Designing a nanobody against the small subunit of nitrite reductase

A tyrosine on a helix stands out in a site otherwise built from strands and loops. It belongs to our target, the nitrite reductase (NADH) small subunit from Mycobacteriaceae. All structures and outcomes here are computed, not measured.

Target sequence: MTLLNDVKTWTTACRYDFLIPNRGVGVLLPDGAQAALFRLDDGTVHAVGNIDPFSGAAVMSRGIVGDRGGRATVQSPIKKQAFALDDGTCLDDPDHSLPVYETRITPDGEVQLAS

Starting nanobody: QVQLQESGGGLVQAGGSLRLSCAASGRDYVPFTMGWFRQAPGKEREFVTAIRAFPEITNYADSVKGRFTISRDNAKNTAYLQMNSLKPEDTAVYYCAGSTSTSSASGINFDYWGQGTQVTVSS

Predicted complex (target, then binder):
């Protein structure tokens, strides 16, 4: 029997046009996990975990978007650690990371996240 | 899974026009980026043009600027390449390409490719 751990559930978060560049939105996923969804200035979309692992608070959607070494980041609004949006790695402490969620956009402009 | 199918290729005289279509199928979302590449006999495949869905941004190789126009219809999941003022050096197999990654700014990492359609421009 083949394990289906790469089977994806797609959750609609919001319309693409609702997203304000460099501001995050919180998204509740079906399994209870919370995601933080960002649209960047270049139009790309990224989704990471909303829980800041250093504070335990669901605050990453309120983080400060930045750039470090050409990588887009989000910085915790409480503890200031920066996480790369592409892979979730904490650039200030390699022992921590955020989960990363795949995104896509429907024909009528809805942003969806995979979990 | 995304499947891409090109159409509209053919034989045309220099100075003429052709319109290529690329229909994307097999899914309920649009490719974030769609584009066209071409390959002439004995040459490496080269970038022609790309269009990103959100926001809609187009990019063109210098060799086709002003002559080729890319567009897309997200409701039909189809990209179009209008080729005007064709030259013999435009002769190539034209490949449609697509990417579903919404996190890549460049749009150069194309994951899906069509089988190609021949365009032949006679002098």

Numbering runs sequentially along each chain, not by an antibody scheme. In the binder's CDR1, Y29 rests on target R104, F32 on target I105, and V30 pairs backbones with I105. In CDR2, R52 reaches target D42, and F54 meets the helical tyrosine, Y16. In CDR3, T102 pairs backbones with target V45, and A105 lies against target D42. Each trial modifies the baseline, the best design so far.

Trial 1 makes the CDR3 swaps S103T and S104N. Both serines brush target T44, and S103 also grazes target V45 and H46. With these swaps in place, the binder is predicted to roughly match the baseline, so neither is kept. The new threonine settles on target H46, while binder T102 trades a hydrogen bond to the target's T103 backbone for one to V45, apparently with little net gain.

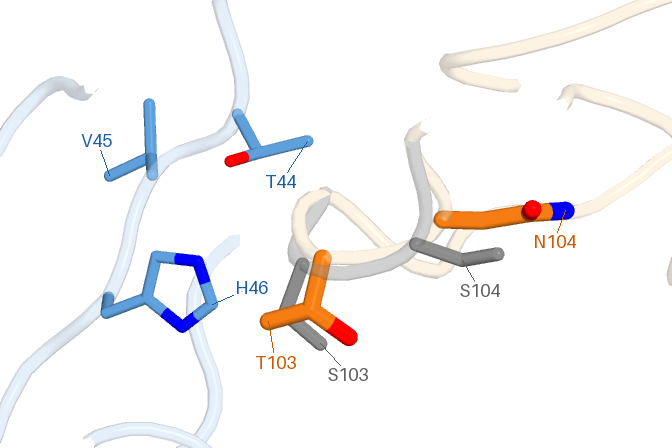
S103T and S104N beside target T44, V45 and H46, with old side chains gray, new ones orange and target residues blue. Only one of the repeated predictions is pictured each time, with dashes for its possible hydrogen bonds; only those that persist from model to model count as bonds in the text.

Trial 2 is T102W. Besides pairing with target V45, this threonine hydrogen-bonds to the backbone and side chain of target T103 and leans on R104 and I105. In this model, T102W appears to leave the binder far worse at binding. No reliable pose emerges; the rigid indole is probably too bulky for the space between these strands.

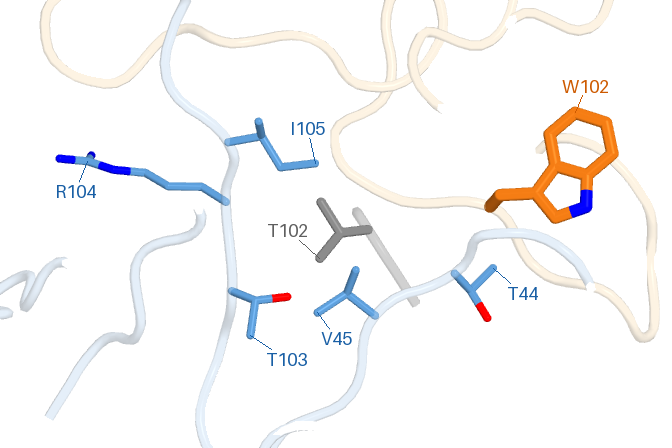
T102W laid onto the earlier pose, among target V45, T103, R104 and I105.

Trial 3, S103G, removes the side chain that grazes target T44, V45 and H46. The prediction is that the binder binds worse. Its placement is uncertain, and such light contacts hardly explain the loss. Glycine may loosen the loop next to binder T102.

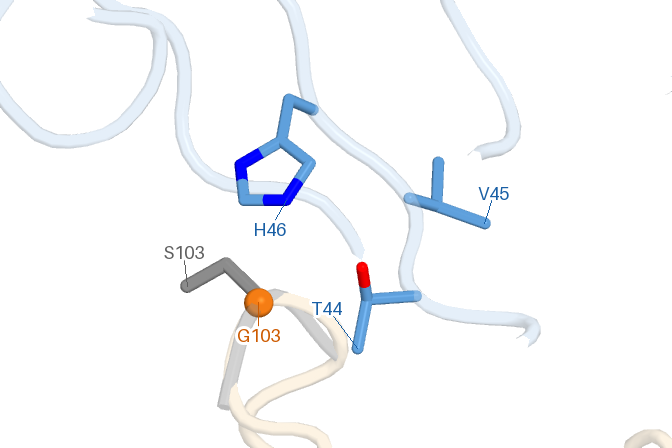
S103G beside target T44, V45 and H46.

Trial 4 pairs R52K with F54V. The arginine hydrogen-bonds to the target's D42 backbone, while the phenylalanine covers target Y16, I105 and G109 and bonds to Y16 through its own backbone. Versus the baseline, this variant is predicted to be much the weaker binder. It has no dependable pose. Both replacements are shorter and may miss their partners, though we cannot separate their effects.

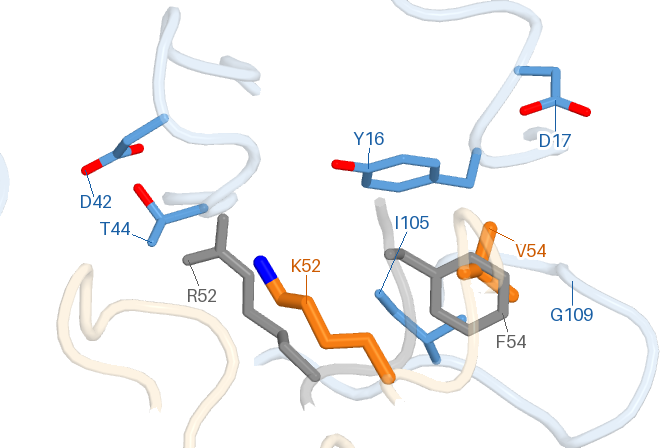
R52K and F54V near target Y16, D42, I105 and G109.

Trial 5 combines D28N, F54Y and S103V. D28, in CDR1, skims target R104, T106 and P107; F54 lies on the patch around target Y16, and S103 near target H46. With these swaps, predicted affinity decreases. The new contacts are unresolved. A hydroxyl added at position 54 or lost at 103 could each be unwelcome.

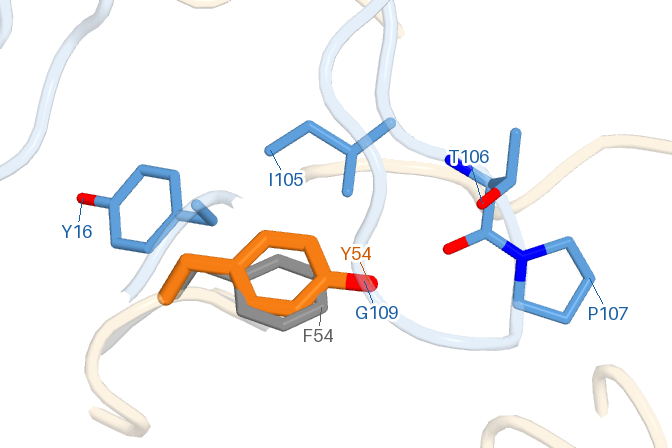
F54Y laid onto the earlier pose, near target Y16, I105 and G109.

Trial 6 makes D28P and S103N, at positions lightly touching the target around R104 and H46 respectively. With both in place, the modelled binder underperforms the baseline. There is no trustworthy pose to explain why, although proline could distort CDR1 and asparagine could fit poorly in CDR3.

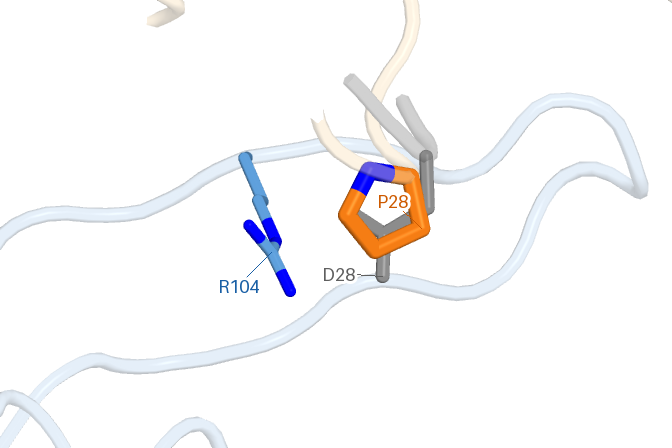
D28P beside target R104.

Trial 7 brings together D28T, R52Y and T102N. D28 is peripheral, R52 bonds to target D42, and T102 links target V45 and T103. In this model, the swaps leave the binder far worse at binding. No clear pose is found. Disturbing hydrogen bonds from CDR2 and CDR3 together is a plausible cause.

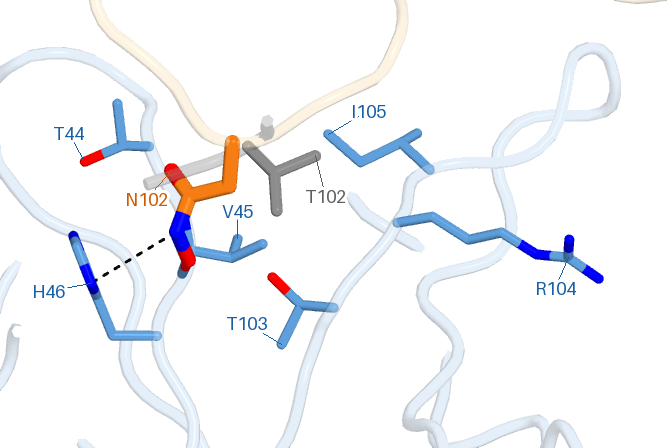
T102N among target V45, T103, R104 and I105.

Trial 8 makes F54L, T100E and S103D. F54 covers target Y16 and I105, T100 has no lasting partner, and S103 skims target H46. The forecast for this binder is much poorer binding. It cannot be placed reliably. Losing the aromatic ring may matter, as may adding negative charge near a site containing the acidic D41 and D42.

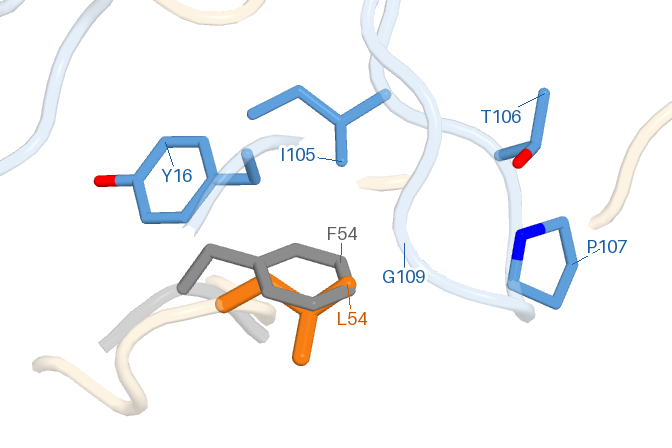
F54L near target Y16, I105 and G109.

Trial 9, still on the starting sequence, makes Y29A, F32Y and T102M. The old rings lie on target R104 and I105 respectively, and the threonine bonds to target V45 and T103. Versus the baseline, this variant is predicted to be the stronger binder, and all three swaps carry forward.

M102 keeps the backbone bond with target V45 and, in place of the bonds to T103, nestles among target Y16, V45, T103, R104, I105 and V111. A flexible, unbranched side chain plausibly fills a largely nonpolar pocket that tryptophan cannot enter and asparagine suits poorly. A29 still touches target R104, Y32 now bonds to the target's G43 backbone, and binder A105 leaves target D42. This trial alone cannot assign the credit.

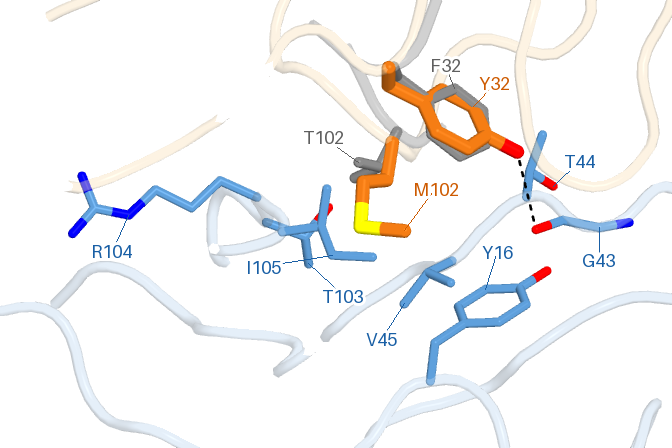
T102M and F32Y among target Y16, G43, V45, T103 and I105.

Trial 10 is V30P. The valine rests on target P107 and shares a backbone hydrogen bond with target I105. With this swap, affinity is expected to fall steeply. No convincing pose remains. Proline lacks an amide hydrogen and restricts the backbone, so it probably breaks that pairing.

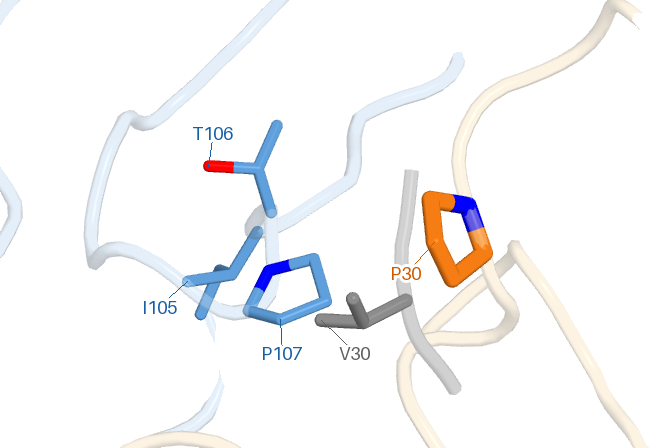
V30P beside target I105, T106 and P107.

Trial 11 joins V30P to S103T. V30 pairs with target I105, and in this baseline S103 lies against target H46. With both swaps in place, the binder is predicted to fall far short of the baseline. The pose is again uncertain. Proline alone suffices for such a loss, and threonine does not rescue it.

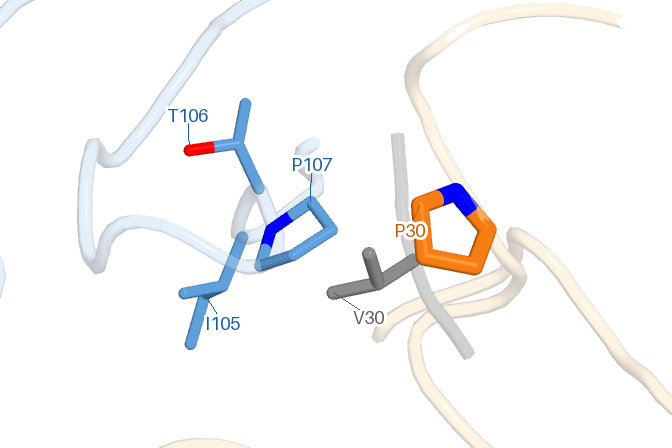
V30P in the double variant, with target I105, T106 and P107.

Trial 12 makes F54N, S101P and S103Y. F54 now rests on target Y16, S101 grazes target T103, and S103 meets target H46. In this model, the binder ends up far worse at binding. Without a credible pose we can only suggest causes: a lost nonpolar ring, or strain and crowding on either side of binder M102.

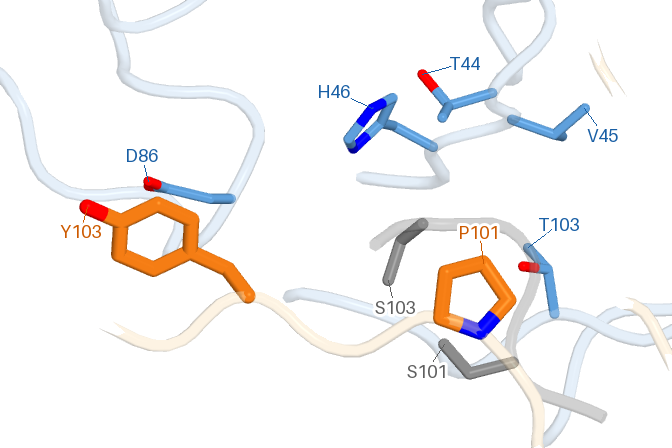
S103Y and S101P laid onto the earlier pose, near target T44, H46, D86 and T103.

Trial 13 is Y32F, removing the hydroxyl from the tyrosine that bonds to the target's G43 backbone. The prediction is better binding, and F32 enters the baseline. The restored phenylalanine only brushes G43, so contacts do not explain the gain. Perhaps the hydrogen bond never repays the cost of stripping water from the hydroxyl. Trial 9 thus seems to improve despite F32Y.

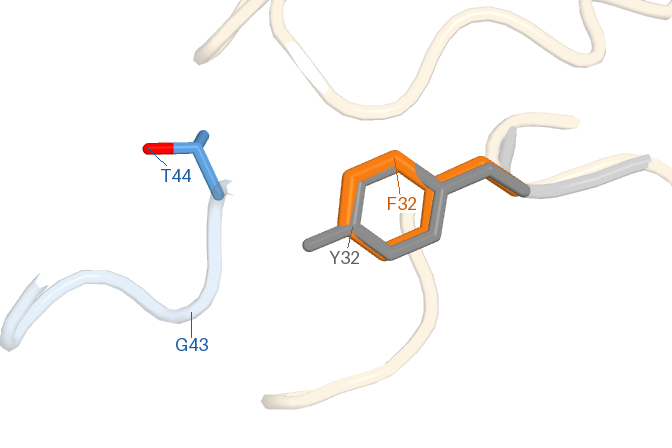
Y32F beside target G43 and T44.

Trial 14 makes P55V in CDR2 and T100A in CDR3. The proline skims target D42 and G43, and the threonine now skims target T103 and R104. Versus the baseline, this variant is computed to be the stronger binder, and both swaps stay. V55 reaches target Y16, A100 has no persistent contact, and binder F32 settles against target Y16, G43 and I105. A tighter nonpolar cluster is the likely benefit, though either swap could bring it about.

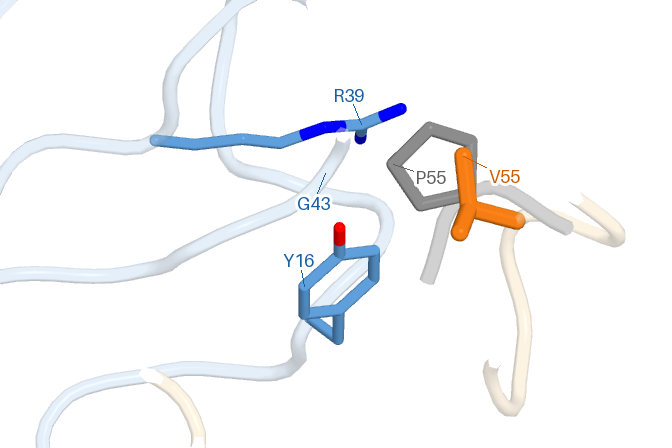
P55V near target Y16, R39 and G43, with the old binder laid onto the new pose.

Trial 15 makes G26Y and S104R, where the old residues graze target P107 and T44 respectively. With these swaps, predicted affinity stays about level, and the baseline stands. Y26 lies on target P107. Binder R104 forms salt bridges with target D42 and D67, rests on T44 and bonds through its backbone to H46. Binder V30 gains packing against target I105, while framework N77 loses a hydrogen bond to the target's P107 backbone. Salt bridges at an interface's rim often yield little, because water competes for the charges, and that may apply here.

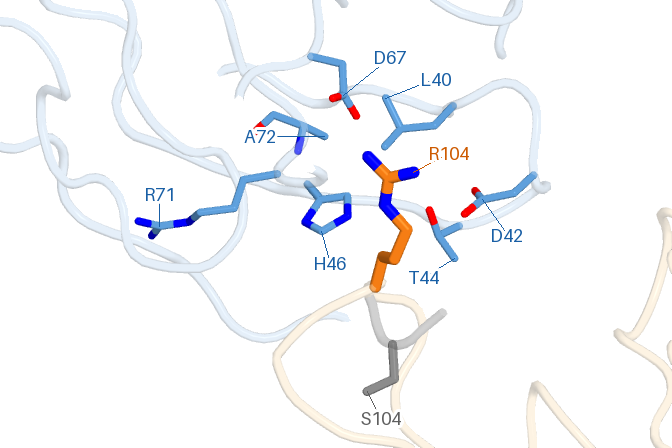
S104R among target D42, T44, H46 and D67.

Trial 16 makes A29Y, V30I and S103T. A29 touches target R104, V30 holds target I105 and P107, and S103 meets target H46. With these in place, the binder is predicted to outbind the baseline, and all three are kept. I30 preserves the backbone bond and spreads across target I105, T106 and P107. Binder Y29 and T103 keep their predecessors' partners, and N77 loses its bond to target P107. Isoleucine's extra carbon may improve the fit, but no variant isolates it.

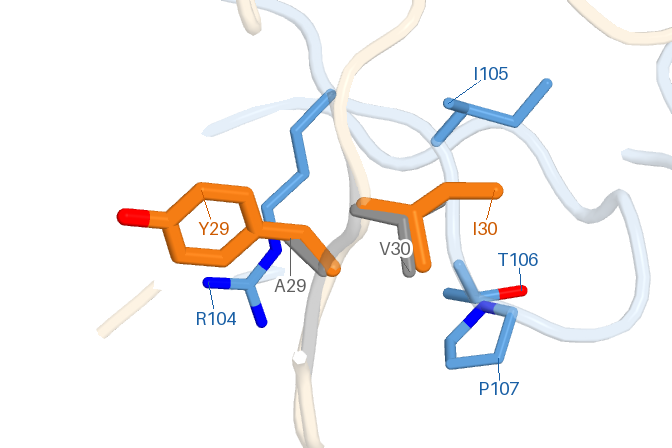
V30I and A29Y along target R104, I105, T106 and P107.

Trial 17 makes F32Q, F54M and S104T. Both rings press on target Y16 and I105, with F32 also on G43 and F54 on G109; S104 grazes target T44. In this model, the swaps leave the binder far worse at binding.

The pose shifts. Q32 touches target T44 and I105 and bonds to the V45 backbone, M54 retains target Y16 and I105, and T104 brushes target D86. Binder R52 gains a salt bridge with target D42 but leaves G43, V55 slides from target Y16 to G43, and I30 loses target T106. The new polar contacts apparently cannot replace the aromatic cluster.

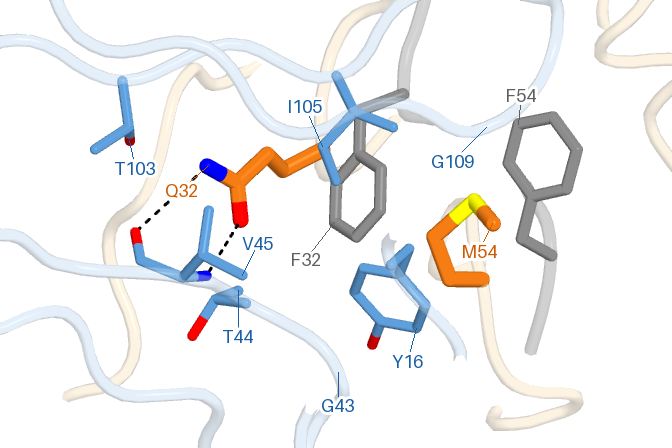
F54M and F32Q among target Y16, G43, T44, V45, I105 and G109.

Trial 18 is M102T alone, replacing the methionine that reaches between the target's strands to Y16 and V111. The prediction is worse binding, so methionine stays. Threonine keeps the backbone pairing and recovers its bonds to target T103, but loses packing against target Y16, V45, T103 and V111; binder F32 picks up target T44. Filling this pocket appears to be worth more than bonding at its mouth.

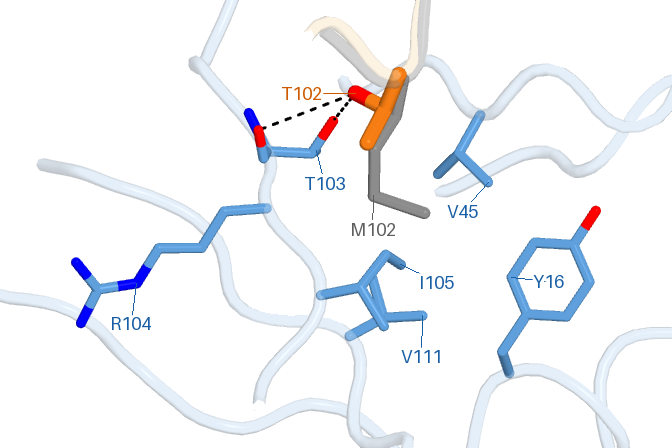
M102T among target Y16, V45, T103, R104, I105 and V111.

The best design overall comes from trial 16. It carries V30I, P55V, T100A, T102M and S103T, has a confidently modelled interface, and is predicted to bind far better than the start.

Final nanobody: QVQLQESGGGLVQAGGSLRLSCAASGRDYIPFTMGWFRQAPGKEREFVTAIRAFVEITNYADSVKGRFTISRDNAKNTAYLQMNSLKPEDTAVYYCAGSASMTSASGINFDYWGQGTQVTVSS

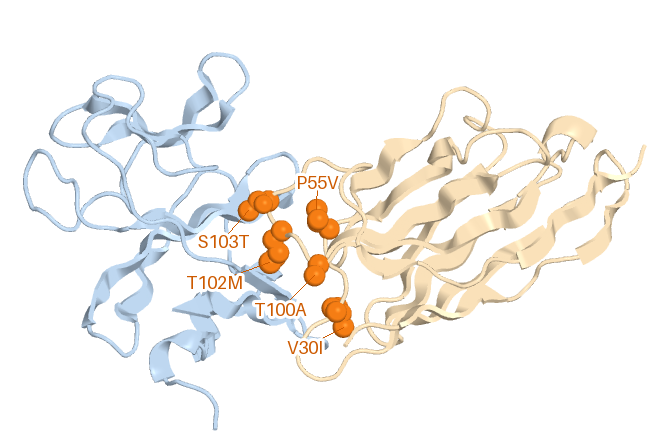
The final complex, with the target pale blue, the binder pale orange and side chains that differ from the start as orange spheres.

The predictions favor a binder that covers target Y16 and I105 with nonpolar side chains while pairing backbones with target V45 and I105. The clearest preferences are a long, flexible methionine at binder position 102 and phenylalanine over tyrosine at 32. Combined swaps lend less direct support to isoleucine at 30, phenylalanine at 54 and valine at 55. Around this core, binder Y29 rests on target R104, binder R52 and I57 meet target D42, and a small serine or threonine at 103 suits target H46.

The predictions argue against proline at binder position 30, tryptophan at 102 and glycine at 103, and they caution against giving up the rings at 32 and 54. On this surface they favor close nonpolar fit over extra hydrogen bonds and salt bridges.